The target is a hydrogenase maturation protease from Ignisphaera aggregans, and the binder is a nanobody. Each chain is numbered sequentially, without an antibody numbering scheme.

Target sequence: MVEIVKRKDICKLIDNIIKNSYTIVCIGTYLRSDDRVALELCKIINRYNITTISCEHGLENCVHEIIEKKLTKLAIFDAAIIEGAELNGIVILSVDELEDIHGISISSHYIPINIVVRYLKDNLSNIEIIFIAIPVKNLEIGLEMSPEVKSLLEDIAKCFTYS

Starting nanobody: QVQLVESGGGLVQPRGSLRLSCAASGFTIRKAIISWYRQAPGKEREMVSTILIEIDFINYSDSVKGRFTISRDNAKNTVYLHMNSLKPEDTAVYYCNARGGRSNPWGQGTQVTVSS

The target's site combines helical residues, including E60, N61, H64, I115, R118, Y119, D122 and N123, with loop residues such as Y110, I111 and P112. The structures are models, and every binding effect is computed from them rather than measured. Each trial mutates the parent, the best design so far.

Problem 1. The binder's T50 rests against target I111, and its E54 lies near the similarly charged target D122. Is the T50S/E54D variant predicted to bind more tightly or more loosely than the parent?

Solution. More loosely, with no reliable pose. Both side chains lose a carbon and may fit less well, but their effects cannot be separated. The parent stays.

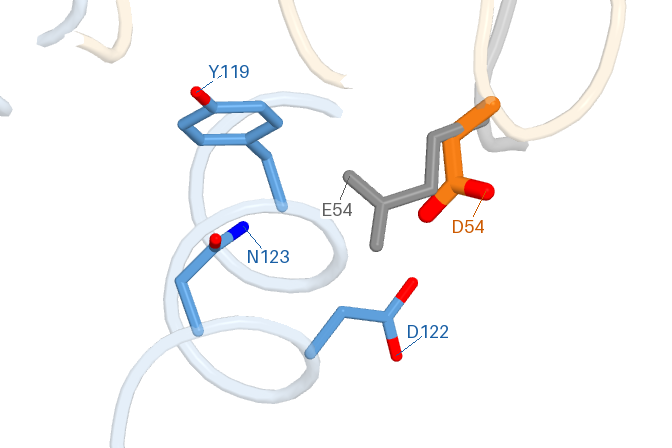
E54D on the parent's pose near target Y119, D122 and N123, with the old side chain gray, the new one orange and the target's residues blue. Only one of the repeated predictions is pictured each time, with dashes for its possible hydrogen bonds; the discussion ignores those that don't recur across predictions.

Problem 2. The binder's L52, in CDR2, lies against target Y119. Is L52I worth pursuing for predicted binding?

Solution. Yes, it is predicted to bind far better and becomes the parent. I52 still meets Y119, while binder I55 gains contact with that ring and a backbone hydrogen bond to target R118. Isoleucine branches nearer the backbone than leucine, which may seat the whole loop better.

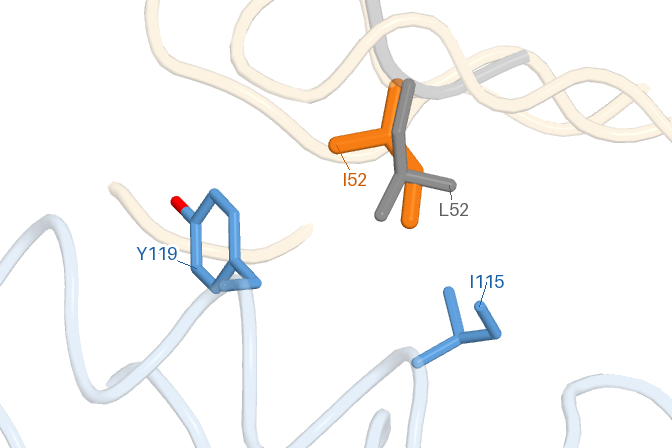
L52I with target I115 and Y119.

Problem 3. The binder's N59 grazes target Y110 and P112, and its G101 grazes target H64. Is N59Y/G101N a stronger predicted binder than the parent?

Solution. No, far weaker, and it is dropped. No dependable pose emerges, so contacts cannot explain the loss or assign it to either mutation.

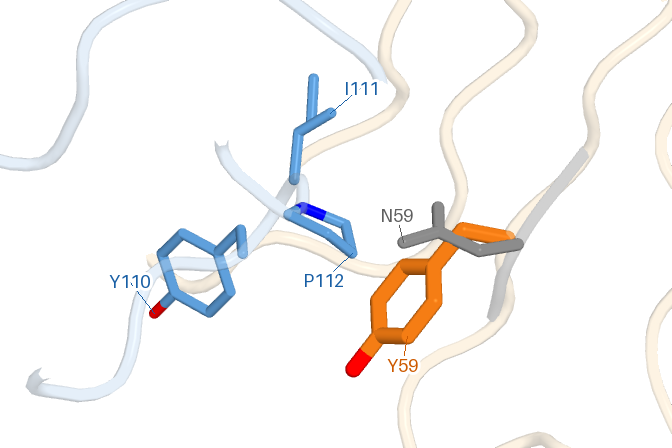
N59Y on the parent's pose, with target Y110, I111 and P112.

Problem 4. The binder's I52 leans on target Y119. Does I52G tighten or loosen predicted binding?

Solution. It loosens it greatly, leaving no convincing pose. Glycine probably removes the nonpolar support for Y119 and makes CDR2 floppier. I52 stays.

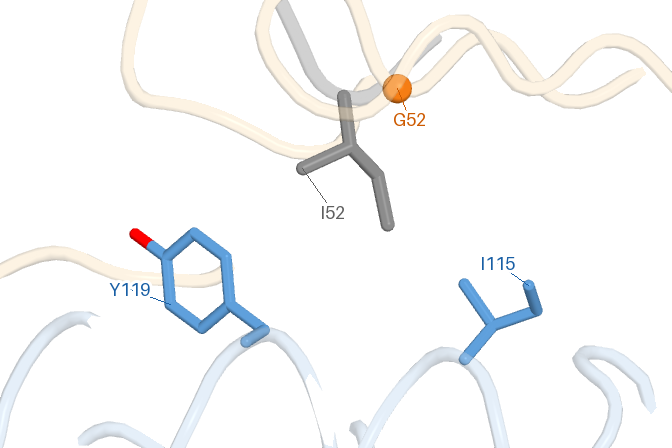
I52G with target I115 and Y119.

Problem 5. The binder's E54 sits near target D122 and hydrogen bonds to target N123, while its R102 brushes target H64. Do the predictions make E54K/R102N worth pursuing?

Solution. No, predicted binding is far worse, and the pose is uncertain. Lysine might seem suited to D122, but it cannot accept a hydrogen bond as glutamate can. That may matter, though R102N could equally be responsible.

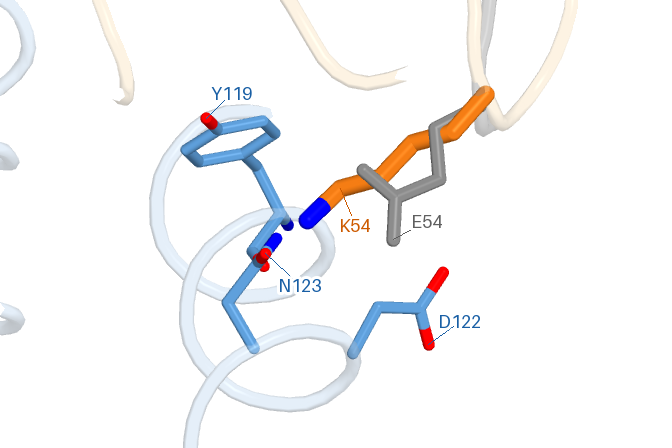
E54K on the parent's pose, with target Y119, D122 and N123.

Problem 6. The binder's G101, in CDR3, only skims target H64. Is G101K expected to be a stronger binder?

Solution. No, much weaker, with no trustworthy pose. A long, charged side chain may be hard to accommodate here, although the contacts do not show why. The parent is unchanged.

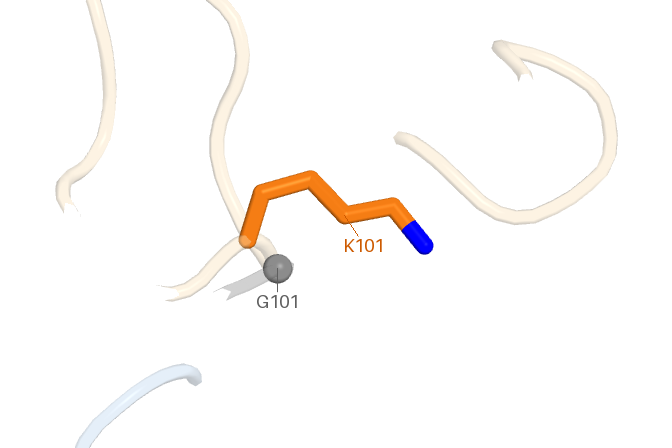
G101K on the parent's pose, with no target residue close enough to draw.

Problem 7. The binder's R99 lies along target E60 and N61 and hydrogen bonds to N61. Does R99W bind more tightly or more loosely in the model?

Solution. Far more loosely, without a settled pose. Arginine offers a positive charge and flexible hydrogen bond donors to an acidic, polar patch, and a rigid, neutral ring probably cannot replace them. R99 stays.

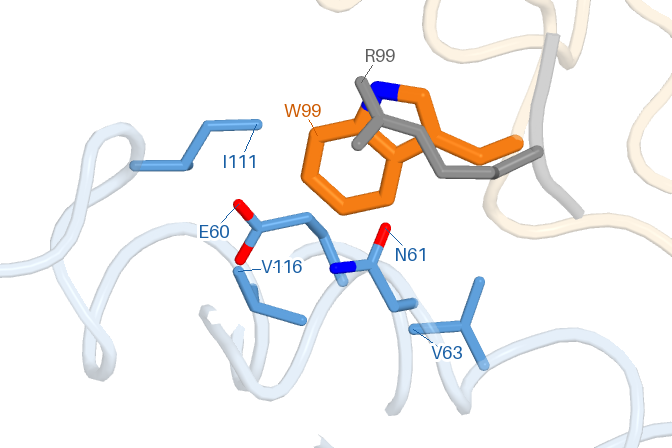
R99W on the parent's pose, with target residues including E60, N61 and V63.

Problem 8. The binder's G100 lightly touches target V63, H64, I67 and Y119. Is G100A worth taking forward for predicted binding?

Solution. No, it is computed to bind far worse, and no firm pose is found. There may be no room for even a methyl group, or the loop may need a backbone shape that favors glycine.

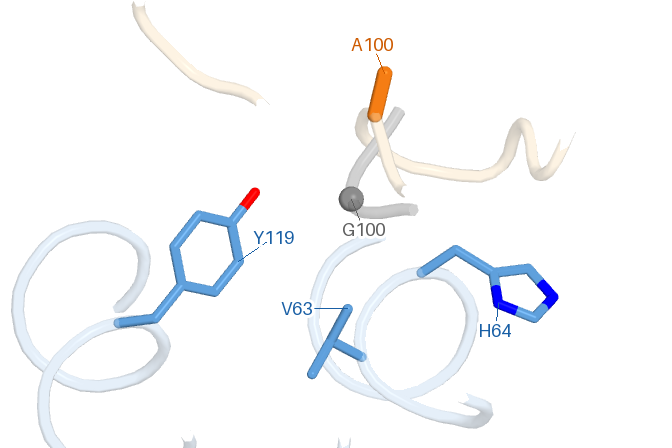
G100A on the parent's pose, with target V63, H64 and Y119.

Problem 9. The binder's F57 rests on target I115, and its G101 grazes target H64. Is F57Y/G101L a stronger predicted binder?

Solution. Yes, stronger, and both mutations enter the parent. Y57 keeps a ring against I115 and L101 still just brushes H64, while binder N104 loses its contact with H64 and its hydrogen bond to the target N61 backbone. These contacts do not explain the gain, and neither mutation can claim it alone. Position 101 evidently can hold a large side chain, at least an uncharged one alongside Y57.

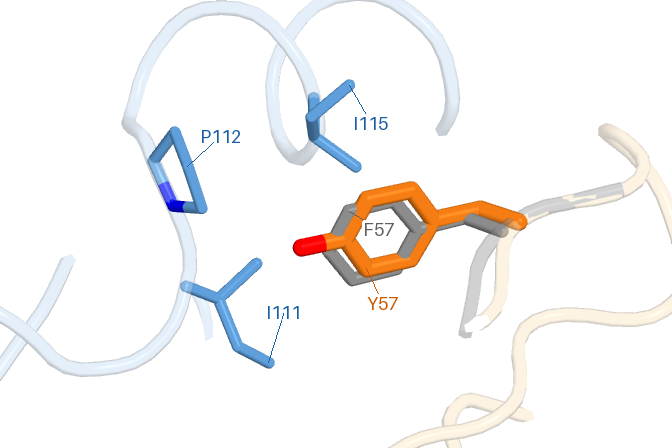
F57Y with target I111, P112 and I115.

Problem 10. The binder's E54 touches target D122, despite their shared charge, and hydrogen bonds to target N123. Is predicted binding tighter or looser with E54R?

Solution. Looser, so E54 stays. R54 forms a salt bridge with D122 and a hydrogen bond to its backbone, but the bond to N123 is gone. That bond may be worth more than the new charge pair, since exposed salt bridges compete with water.

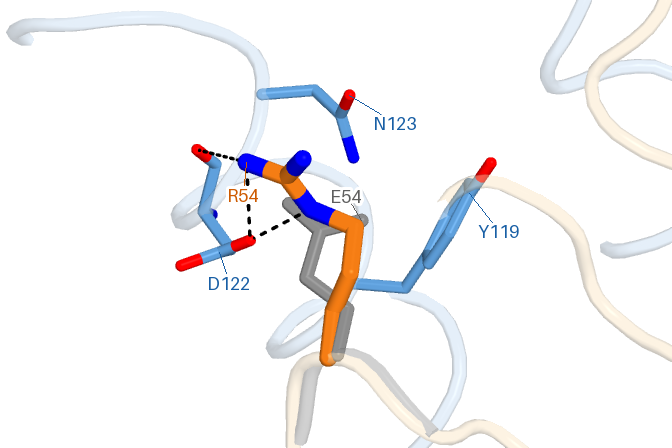
E54R with target Y119, D122 and N123.

Problem 11. The binder's S103, in CDR3, makes no lasting contact with the target. Is S103G worth pursuing for predicted binding?

Solution. Yes, it is predicted to bind better and is carried forward. G103 makes no lasting contact either, but binder N104 regains its hydrogen bond to the target N61 backbone, while binder R99 no longer lies snugly against N61. Glycine's flexibility may let the loop place its neighbor better.

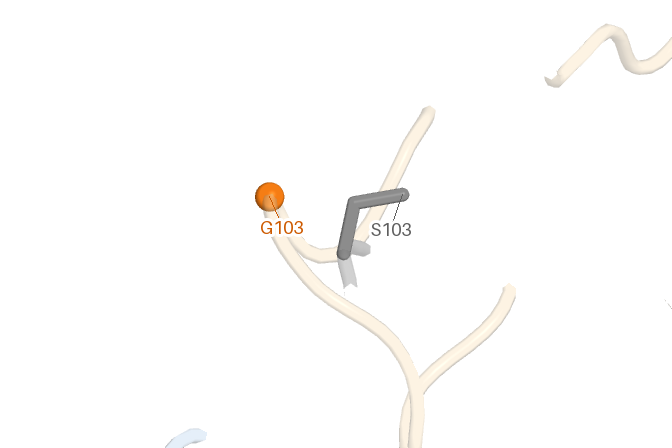
S103G, with no target residue close enough to draw.

Problem 12. The binder's E54 still lies against target D122 and hydrogen bonds to target N123. Does E54I make a stronger binder in the model?

Solution. No, a far weaker one, and it is discarded. I54 touches target Y119 and D122 but cannot bond to N123, and binder N59 loses a hydrogen bond to the target Y110 backbone. Removing the like charge again fails to help, suggesting that glutamate's reach and hydrogen bonding matter more.

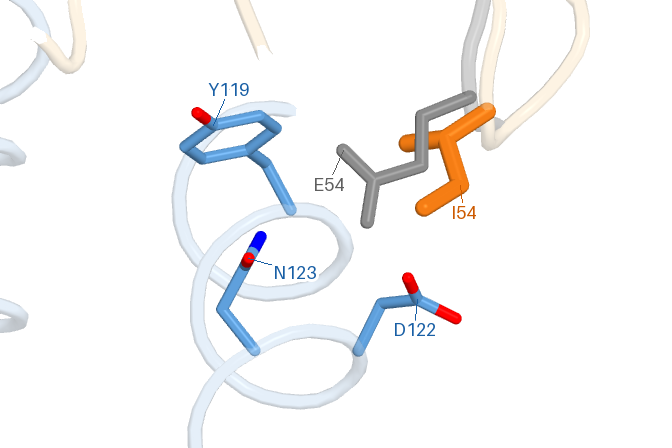
E54I with target Y119, D122 and N123.

Problem 13. The binder's Y57 covers target I115. Is Y57N predicted to bind more tightly or more loosely?

Solution. Much more loosely, with no credible pose. Phenylalanine and tyrosine both give I115 a broad nonpolar face, which small, polar asparagine probably cannot supply. Y57 stays.

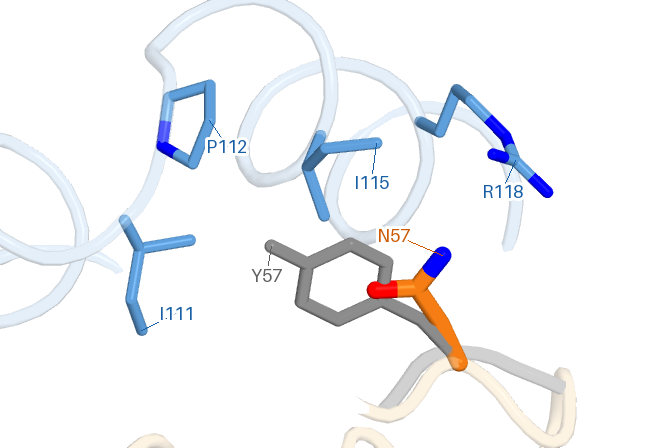
Y57N on the parent's pose, with target I111, P112, I115 and R118.

Problem 14. The binder's N104 hydrogen bonds to the backbone of target N61. Do the predictions make N104D worth keeping?

Solution. No, its predicted binding is worse. D104 only grazes target N61 and H64, and a new contact between binder I33 and target V63 does not compensate. Aspartate has asparagine's shape but lacks its amide donor, which a backbone carbonyl would need.

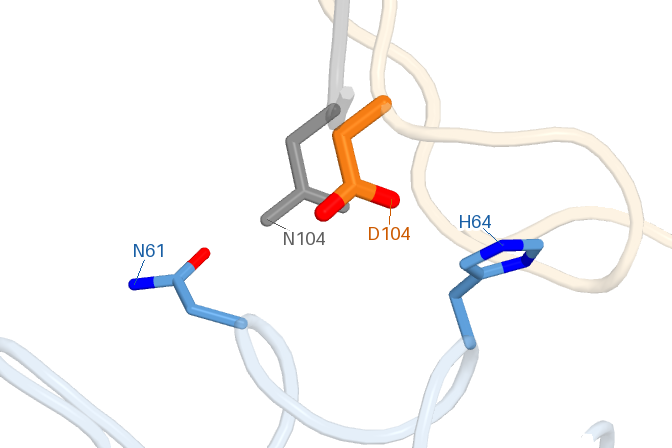
N104D with target N61 and H64.

Problem 15. The binder's K31, in CDR1, hydrogen bonds through its backbone to target Y119. Is K31W a stronger predicted binder?

Solution. No, weaker, so K31 stays. The backbone bond survives and the ring finds no new partner, leaving the loss unexplained by contacts. Exposing a large nonpolar group or giving up a positive charge may be the cost.

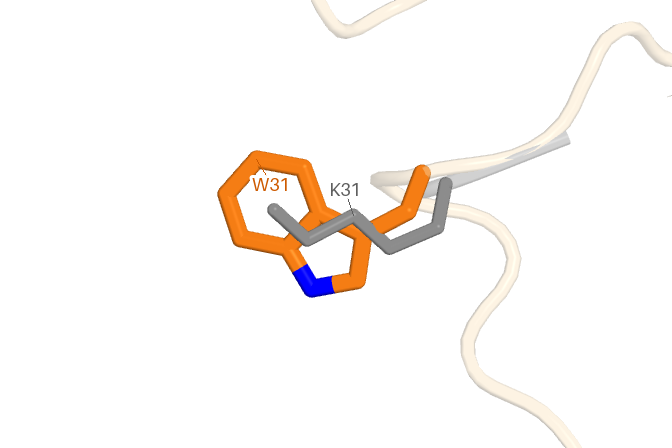
K31W, with no target residue close enough to draw.

Problem 16. The binder's I52 meets target Y119, while its I55 nestles against target R118, Y119 and D122 and bonds to R118 through its backbone. Does I52L/I55Y tighten or loosen predicted binding?

Solution. It loosens it greatly and is set aside. L52 merely brushes target I115, and Y55 touches Y119 and hydrogen bonds to D122 but abandons R118. Binder E54 moves away from D122 and loses its bond to target N123, and binder R102 loses its contact with target H64. CDR2 appears to shift, though this pair cannot tell us which mutation moves it.

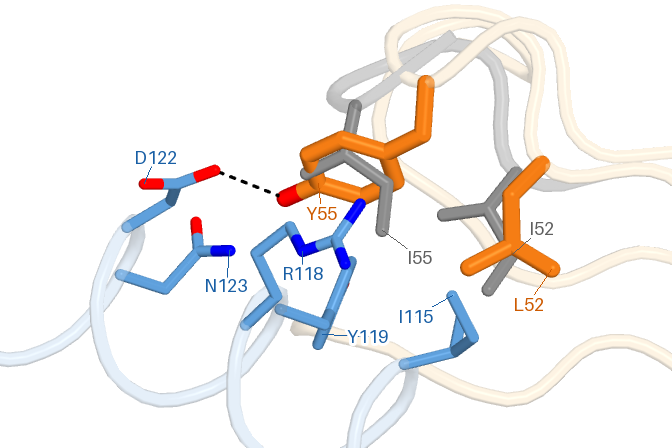
I55Y and I52L with target I115, R118, Y119, D122 and N123.

Problem 17. The binder's I55 touches target R118, Y119 and D122, with a backbone bond to R118, and its R102 rests on target H64. Is I55L/R102K worth pursuing?

Solution. Not for predicted binding, which is about the same, so the parent stands. L55 keeps touching R118 and Y119 but loses the backbone bond and the D122 contact. K102 still meets H64, and binder E54 gains contact with Y119. Both mutations preserve side-chain character, and small gains and losses may cancel.

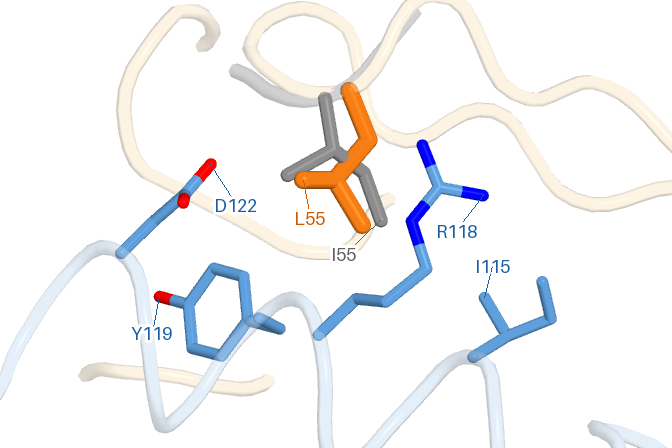
I55L with target I115, R118, Y119 and D122.

Problem 18. The binder's I52 sits against target Y119. Is I52L alone expected to give a stronger binder?

Solution. No, a far weaker one, although L52 still touches Y119. This mirrors trial 2 and shows that I52L could account for the loss in trial 16. The contacts do not reveal why, but the position of the branch probably governs the fit.

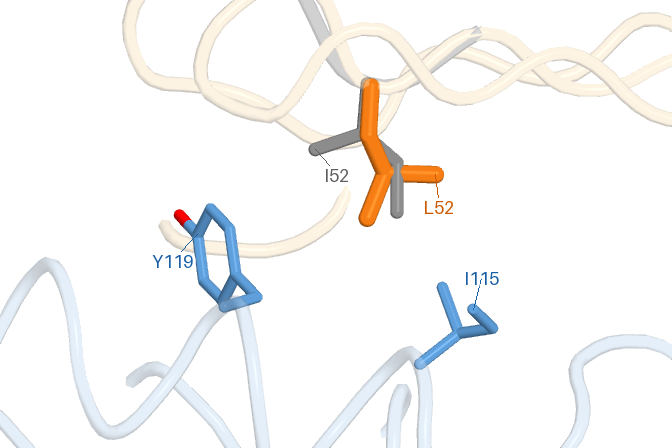
I52L with target I115 and Y119.

The best design comes from trial 11 and carries L52I, F57Y, G101L and S103G. It has a confidently modelled interface and is predicted to bind far better than the starting nanobody.

Final sequence: QVQLVESGGGLVQPRGSLRLSCAASGFTIRKAIISWYRQAPGKEREMVSTIIIEIDYINYSDSVKGRFTISRDNAKNTVYLHMNSLKPEDTAVYYCNARGLRGNPWGQGTQVTVSS

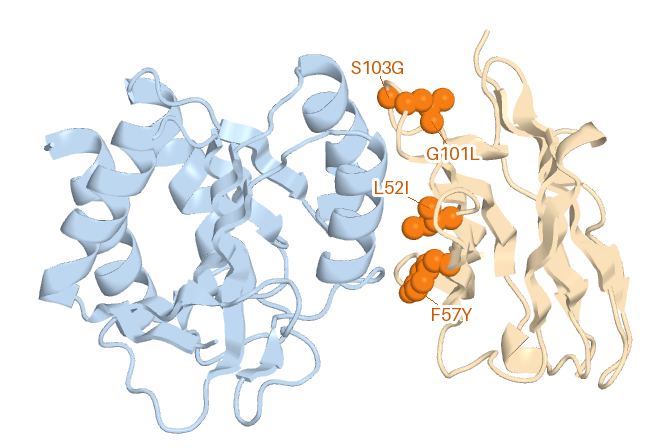
The whole final complex, with the target pale blue, the binder pale orange and the side chains that differ from the start as orange spheres.

What does this target want from a binder? Around target I115 through N123, the predictions favor a closely fitted CDR2: isoleucine at 52 against Y119, an aromatic ring at 57 over I115, an aliphatic residue at 55, and glutamate at 54 reaching N123 despite nearby D122. Around target E60, N61 and H64, they favor arginine at binder position 99, which forms a salt bridge with E60 in the final model, asparagine at 104, and glycine at 100 and 103. Leucine at 101 is supported only together with Y57. The binder's framework also meets target Y110 through Y37, R45 and M47, and target R32 through E44, but those positions are untested.

The predictions disfavor leucine or glycine at binder position 52, asparagine at 57, tryptophan at 31 or 99, alanine at 100, lysine at 101 and aspartate at 104. They also warn against trading away E54 merely to remove a like charge or gain a salt bridge.